The target was a predicted Jab1/MPN-domain metalloprotease from Acidilobus, with the sequence: MRSLVIGRGLAEHLRMLSMGRSEETGLCLGIGNRVLALEPAENVLRSPTEFMANPLDIVAGYAVAENLGVEVVALYHTHPGGLPVPSDKDAEGMRLWPLPWIIASRSGLRAWVLSNDAPEEIAIEIV

The starting design was a 94-residue minibinder: MNKGEKLVEELERKLEKFMRKNPEEDPETLEALSEPLVDYFKQMLPQVNPDGTNDEAAEEVYELFAEALEFLEENPEPVVKSFGKKVERVKREQ

Predicted starting complex, target first:
């Protein structure tokens, strides 16, 4: 069974990002299933209910991971006024970027993977 | 062809040229990187230009992808290597 491991400080940071006015997004850098750092990406829509990451930030983030000797292990974004559950548009994005996705909201963090072409929740362990 | 459609073709041509300039890199990884960029551009266009009538909005979105491709052209090895690790992870699940 797959899960993600996130330090308490990073989990707190993700929660604080979810309290902003627009959706925030980026890459989760780490090793194996452990998230060690966040690499932000610009949300070009500047919207509270949807996001689209600047493609430069995605491509550059992959280079940052390699240069630091870590991997891109997940993507993240926030739902400032919603639940930590993927929308239909999030599911479309997961098909393009088939990594685990962490969605943060005021109610907490939840993680998702595509399984049989639909989002399926996986566990997050906060350490 | 409308402006958005022309820009999709331009992005496809530039990505194809990039792949030809990097024959030492794994071709499966290069395609797996290129296809999502094209598809993401196609996904983004109607979000910023739903009526298809705003050429400026289409060009602004295209410029985001042109900058990403310029970065990729200048830094291919770390991007392709890092992305290749994702491709290998996906293969193990098939």
């Amino acid at each position: 069974m797959r899960s993600l491991v996130i330090g308490r400080g990073l989990a707190e940071h993700l929660r604080m990002l979810s309290m902003g006015r627009s959706e925030e997004t980026g890459l989760c850098l780490g090793i194996g299933n452990r998230v060690l750092a966040l690499e932000p990406a610009e949300n070009v829509l500047r919207s509270p209910t949807e996001f689209m990451a600047n493609p430069l930030d995605i491509v550059a983030g992959y280079a940052v991971a390699e240069n630091l000797g870590v991997e891109v292990v997940a993507l993240y974004h926030t739902h400032p006024g919603g639940l930590p559950v993927p929308s239909d548009k999030d599911a479309e994005g997961m098909r393009l970027w088939p990594l685990p996705w962490i969605i943060a909201s005021r109610s907490g963090l939840r993680a998702w993977v595509l399984s049989n072409d639909a989002p399926e929740e996986i566990a997050i362990e906060i350490v | 062809m409308n402006k958005g459609e022309k820009l999709v073709e331009e992005l496809e041509r530039k990505l194809e040229k990039f792949m030809r300039k990097n024959p030492e890199e794994d071709p499966e990884t290069l395609e797996a990187l290129s296809e999502p960029l094209v598809d993401y551009f196609k996904q983004m266009l109607p979000q910023v230009n739903p009526d298809g009538t705003n050429d400026e909005a289409a060009e602004e979105v295209y410029e985001l992808f042109a900058e990403a491709l310029e970065f990729l052209e200048e830094n291919p090895e770390p991007v392709v290597k890092s992305f290749g690790k994702k491709v290998e992870r996906v293969k193990r699940e098939q």

The site centred on a target helix bearing Pro55, Leu56, Val59, Tyr62, Ala63 and Glu66. Around it lay a loop carrying Met52, a largely hydrophobic stretch from Leu96 to Leu99, and charged residues including Glu71 and Lys89. The binder met this surface with helices 2, 3 and 4. All structures and binding outcomes here were computed, with no affinity measurements behind them.

## Mutant 1

The starting design received leucine in place of Pro36, arginine in place of Gln43, glutamine in place of Glu67 and valine in place of Ala68. Predicted binding was essentially unchanged. Leu36 added target Leu96 to the existing Trp97 contact, Val68 reached target Val59, and Arg43 bonded to target Glu92 and the Lys89 backbone. Gln67 stayed peripheral, while binder Leu64 lost target Val44. The extra contacts brought no net benefit, and the mutations were dropped.

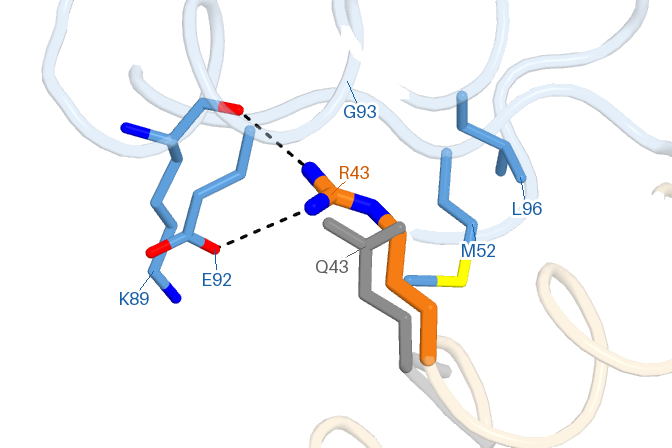
Arginine in place of binder Gln43 near target Lys89, Glu92 and Leu96, with the old side chain gray, the new one orange and target residues blue. Each close-up shows one of several predicted models, with close polar atoms joined by dashes; the discussion ignores those that don't recur across predictions.

## Mutant 2

Aspartate in place of Leu64, lysine in place of Glu67, histidine in place of Pro78 and tyrosine in place of Arg89 together caused a large predicted loss. The complex could not be modelled reliably. Leu64 had covered target Val44 and Pro55, Pro78 had rested against Ala63 and Glu66, and Arg89 had paired with Glu71. Placing a charge against nonpolar surface and removing a salt bridge were plausible causes, but neither was isolated.

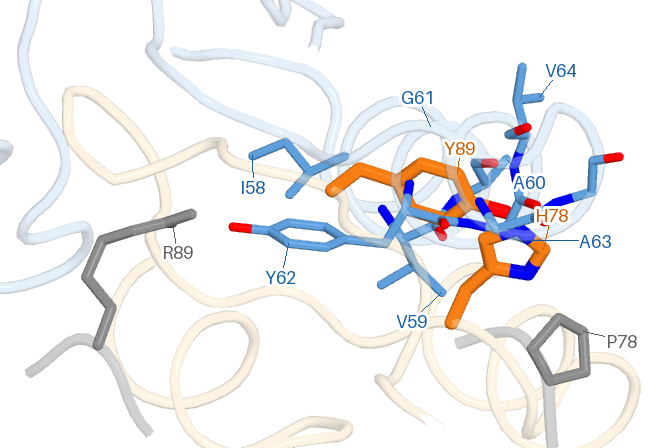
Tyrosine in place of binder Arg89 and histidine in place of Pro78, overlaid on the earlier pose, with target residues including Tyr62, Ala63 and Glu66.

## Mutant 3

With phenylalanine in place of Tyr40, predicted affinity decreased. The ring kept its contacts with target Leu96 and Trp97 and gained Pro55, but without a hydroxyl it could not hydrogen-bond to the target's Ala53 backbone. That bond apparently mattered more than the added packing.

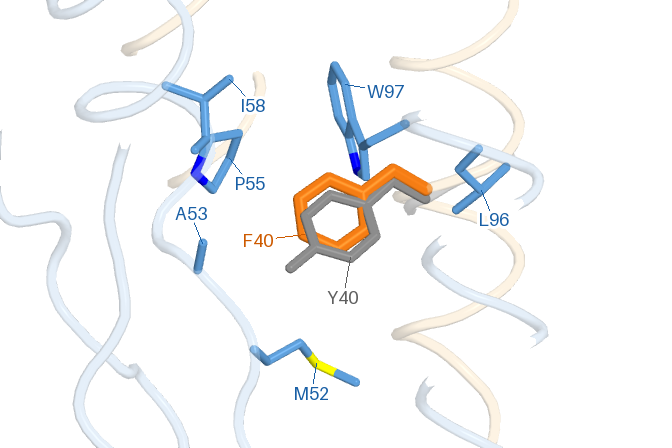
Phenylalanine in place of binder Tyr40, among target Ala53, Pro55, Leu96 and Trp97.

## Mutant 4

Valine in place of Phe71 was expected to reduce affinity sharply. The aromatic ring had spanned Leu56, Val59, Ala60 and Ala63 along the target helix, whereas valine reached only Leu56. The shorter side chain probably left too much of this hydrophobic face uncovered.

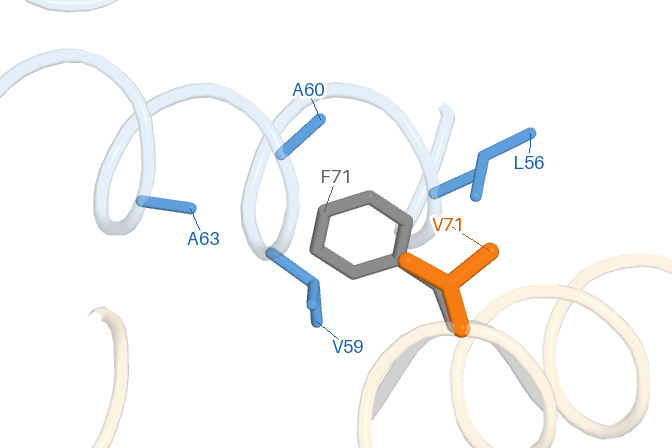
Valine in place of binder Phe71, beside target Leu56, Val59, Ala60 and Ala63.

## Mutant 5

Arginine in place of Lys85 left predicted binding about the same. It preserved the salt bridge to target Glu66 but gave up the packing against Glu71, suggesting that either positive side chain served here. Lysine was retained.

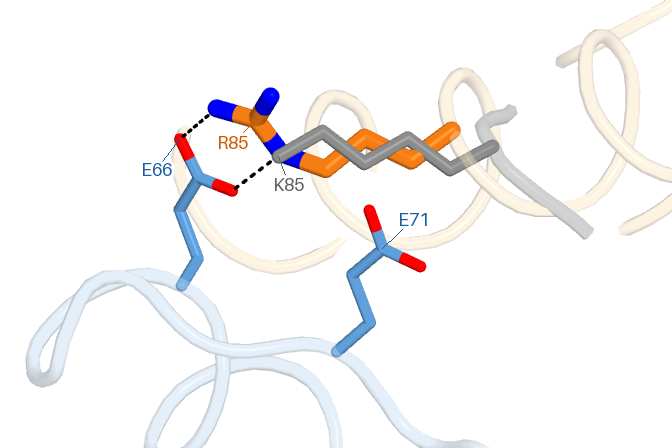
Arginine in place of binder Lys85, near target Glu66 and Glu71.

## Mutant 6

Predicted affinity was little altered by aspartate in place of Gln47. Contact with target Met52 remained, and a hydrogen bond to target Lys89 became a salt bridge. The new negative charge also sat near target Glu50, so attraction and repulsion may have cancelled. The mutation was not kept.

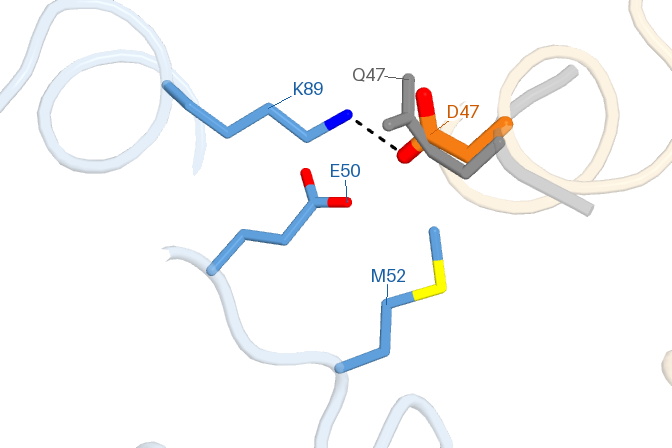
Aspartate in place of binder Gln47, with target Glu50, Met52 and Lys89.

## Mutant 7

This mutant combined asparagine in place of Pro36, phenylalanine in place of Leu37, and leucine in place of both Val48 and Phe65. Predicted binding held steady. Asn36 stayed against target Trp97 and hydrogen-bonded to the Leu96 backbone, while Phe37 settled onto target Val59. Leu65 maintained the contact with target Pro55, and Leu48 only grazed target Leu45. Binder Gln47, meanwhile, lost target Met52. The starting design remained the running best.

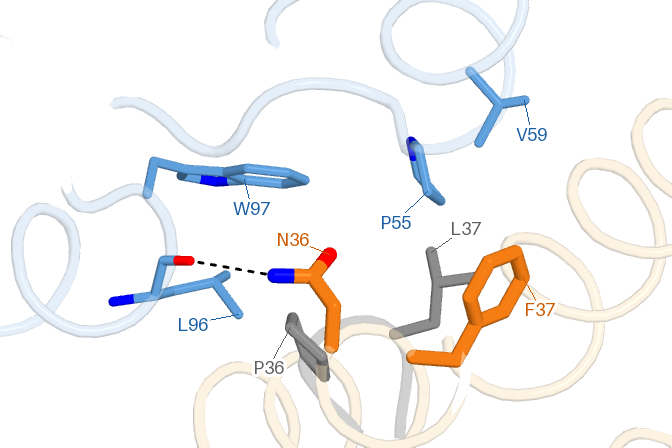
Asparagine in place of binder Pro36 and phenylalanine in place of Leu37, near target Val59, Leu96 and Trp97.

## Mutant 8

Valine in place of Lys86 produced a predicted gain. Both side chains lay against target Leu99, so the contacts alone did not explain it. An uncharged residue may suit this hydrophobic spot better than lysine, whose charge is costly to shield from water. The mutant became the running best, and Val86 was carried forward.

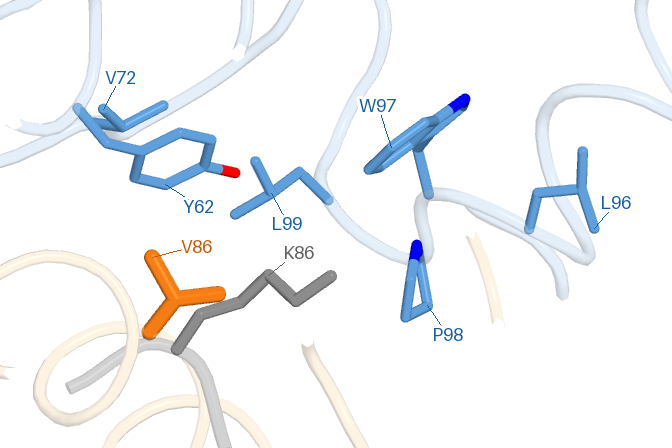
Valine in place of binder Lys86, with target Val72, Pro98 and Leu99.

## Mutant 9

Methionine in place of Val48 made no clear difference to predicted affinity. Valine had lacked a lasting contact with the target, while the longer methionine reached its Val44 and Leu45. Extra packing at this apparently peripheral position seemed to be worth little, and valine stayed.

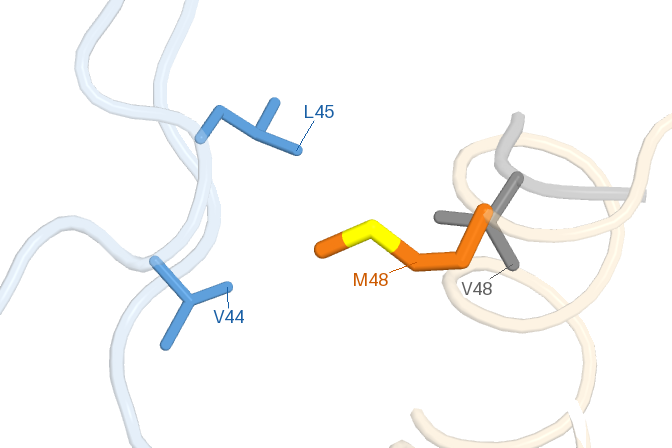
Methionine in place of binder Val48, beside target Val44 and Leu45.

## Mutant 10

With tyrosine in place of Phe83, predicted binding was effectively unchanged. Either ring rested against target Tyr62, and the added hydroxyl found no hydrogen-bond partner on the target. Phenylalanine was retained.

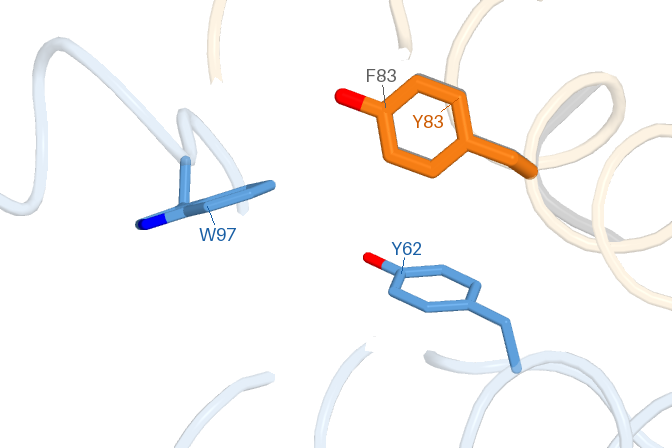
Tyrosine in place of binder Phe83, near target Tyr62 and Trp97.

## Mutant 11

Isoleucine in place of Val90 gave neither a predicted gain nor a loss. It turned a glancing contact with target Pro98 into closer packing, but the additional buried surface was probably too small to matter. The running best stood.

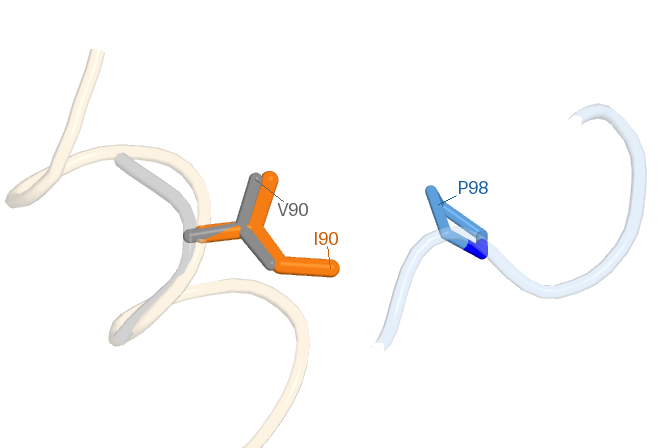
Isoleucine in place of binder Val90, next to target Pro98.

## Mutant 12

Leucine was put in place of both Gln43 and Phe65, and arginine in place of both Ala68 and Lys85. Predicted binding was much weaker, and no dependable model of the complex emerged. Leu65 and Arg85 had been tolerated earlier, which cast suspicion on the other mutations. Ala68 had sat against target Pro55 and Leu56, where a long, charged side chain would probably fit poorly. An effect of replacing Gln43, which had contacted target Leu96, could not be excluded.

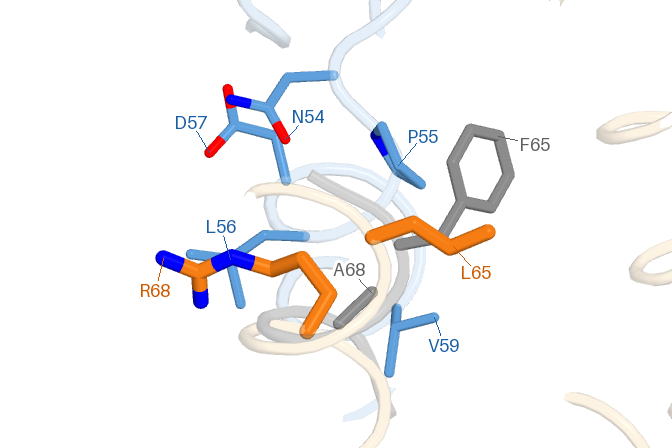
Arginine in place of binder Ala68 and leucine in place of Phe65, overlaid on the earlier pose near target Pro55, Leu56 and Val59.

## Mutant 13

Predicted affinity fell steeply with leucine in place of Ser82. Serine had touched target Tyr62 and hydrogen-bonded to its backbone. Leucine lost that bond while extending to target Ala65, Glu66 and Glu71, and binder Lys85 lost both its salt bridge to Glu66 and its packing on Glu71. The bulkier residue appeared to disrupt polar interactions that its own contacts could not replace.

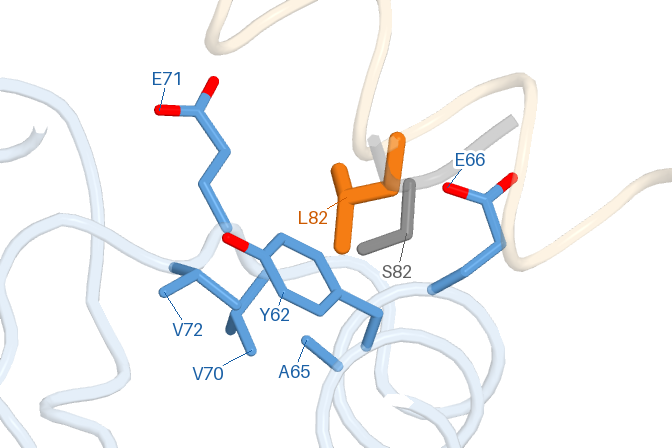
Leucine in place of binder Ser82, among target Tyr62, Ala65, Glu66 and Glu71.

## Mutant 14

The mutations were phenylalanine in place of Pro36, methionine in place of Phe41, and arginine in place of both Gln47 and Lys81. Predicted binding was improved. Phe36 extended beyond target Trp97 to Ile58 and Leu96, and binder Tyr40 gained packing with target Met52, Ala53 and Pro55. Arg47 formed a salt bridge with target Glu50 and a hydrogen bond to the Phe51 backbone, although it lay near the like charge of target Lys89.

Met41 made no persistent target contact, Arg81 lacked lysine's salt bridge to target Glu66, and binder Asp39 lost target Leu96. Phe36 and Arg47 were plausible contributors, but no mutation was tested alone. All four entered the new running best.

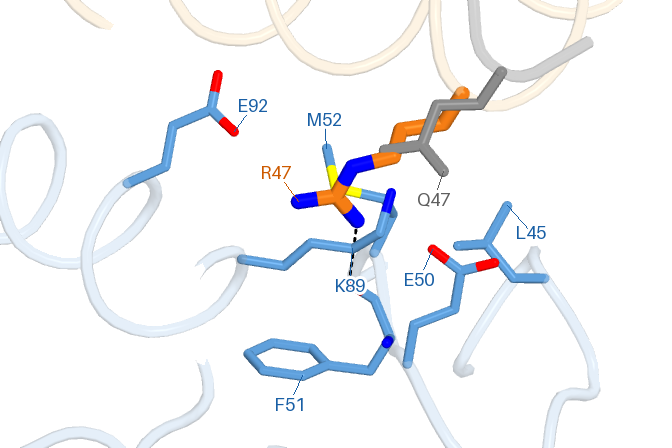
Arginine in place of binder Gln47, with target Glu50, Phe51, Met52 and Lys89.

## Mutant 15

Tyrosine in place of both Gln43 and Val86, valine in place of Arg47 and alanine in place of Pro78 left predicted affinity roughly level. Val47 kept only target Met52, but Tyr43 packed broadly across target Met52, Glu92, Gly93 and Leu96. Tyr86 exchanged target Val72 for Tyr62 and Trp97 while keeping Leu99, and Ala78 preserved proline's contacts. The new aromatic packing may have offset the loss of arginine's polar bonds. None of these mutations was adopted.

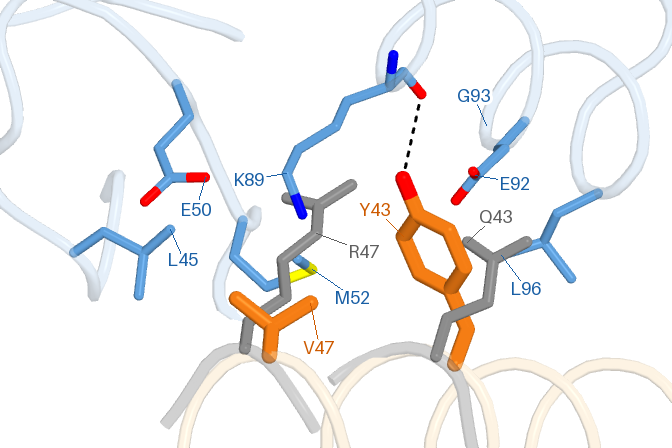
Tyrosine in place of binder Gln43 and valine in place of Arg47, near target Glu50, Met52, Glu92 and Leu96.

## Mutant 16

Valine in place of Phe36, tryptophan in place of Met44, glutamine in place of Ala68 and threonine in place of Pro78 greatly reduced predicted binding. Val36 no longer reached target Ile58. Trp44 extended to target Pro55 and Gln68 to target Val59, while Thr78 kept proline's partners. Binder Tyr40 lost its packing against target Ala53. Crowding around Pro55 or a polar amide on the hydrophobic helix could have contributed, but the effects were not separable.

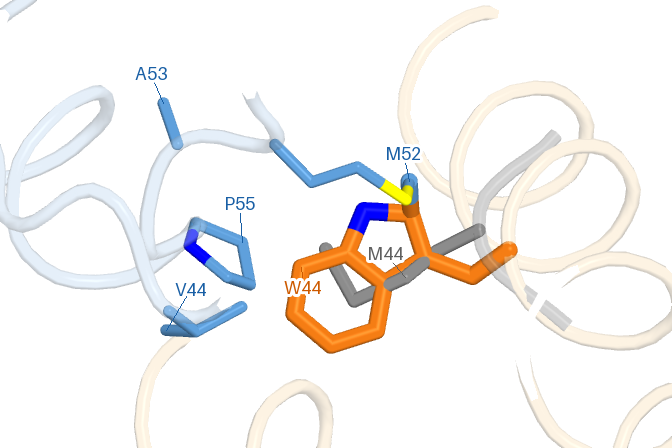
Tryptophan in place of binder Met44, beside target Val44, Met52, Ala53 and Pro55.

## Final design and target preferences

Mutant 14 was the best design overall, carrying Phe36, Met41, Arg47, Arg81 and Val86. Its interface was modelled with confidence, and its predicted binding was much stronger than that of the starting design.

Its sequence was: MNKGEKLVEELERKLEKFMRKNPEEDPETLEALSEFLVDYMKQMLPRVNPDGTNDEAAEEVYELFAEALEFLEENPEPVVRSFGKVVERVKREQ

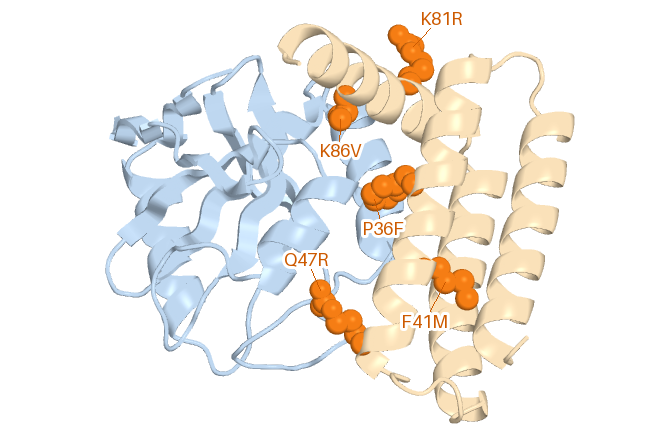
The final complex, with the target pale blue, the binder pale orange and side chains that differ from the start shown as orange spheres.

The predictions favored a large aromatic residue at binder position 71 to cover the target helix, and tyrosine at 40 to combine packing with a bond to the target's Ala53 backbone. They also favored a small hydrogen-bonding residue at 82 against target Tyr62, with a positive side chain at 85 for target Glu66. At 86, beside target Leu99, valine was preferred to lysine. Phe36 against target Ile58, Leu96 and Trp97, and Arg47 paired with target Glu50, were supported only as part of a group.

The clearest changes to avoid were shrinking binder Phe71, removing the Tyr40 hydroxyl and putting a bulky hydrophobic residue at 82. Combined mutants suggested, less firmly, keeping position 64 hydrophobic and 68 small and nonpolar against target Pro55. Added packing from binder positions 48 and 90 brought no predicted benefit.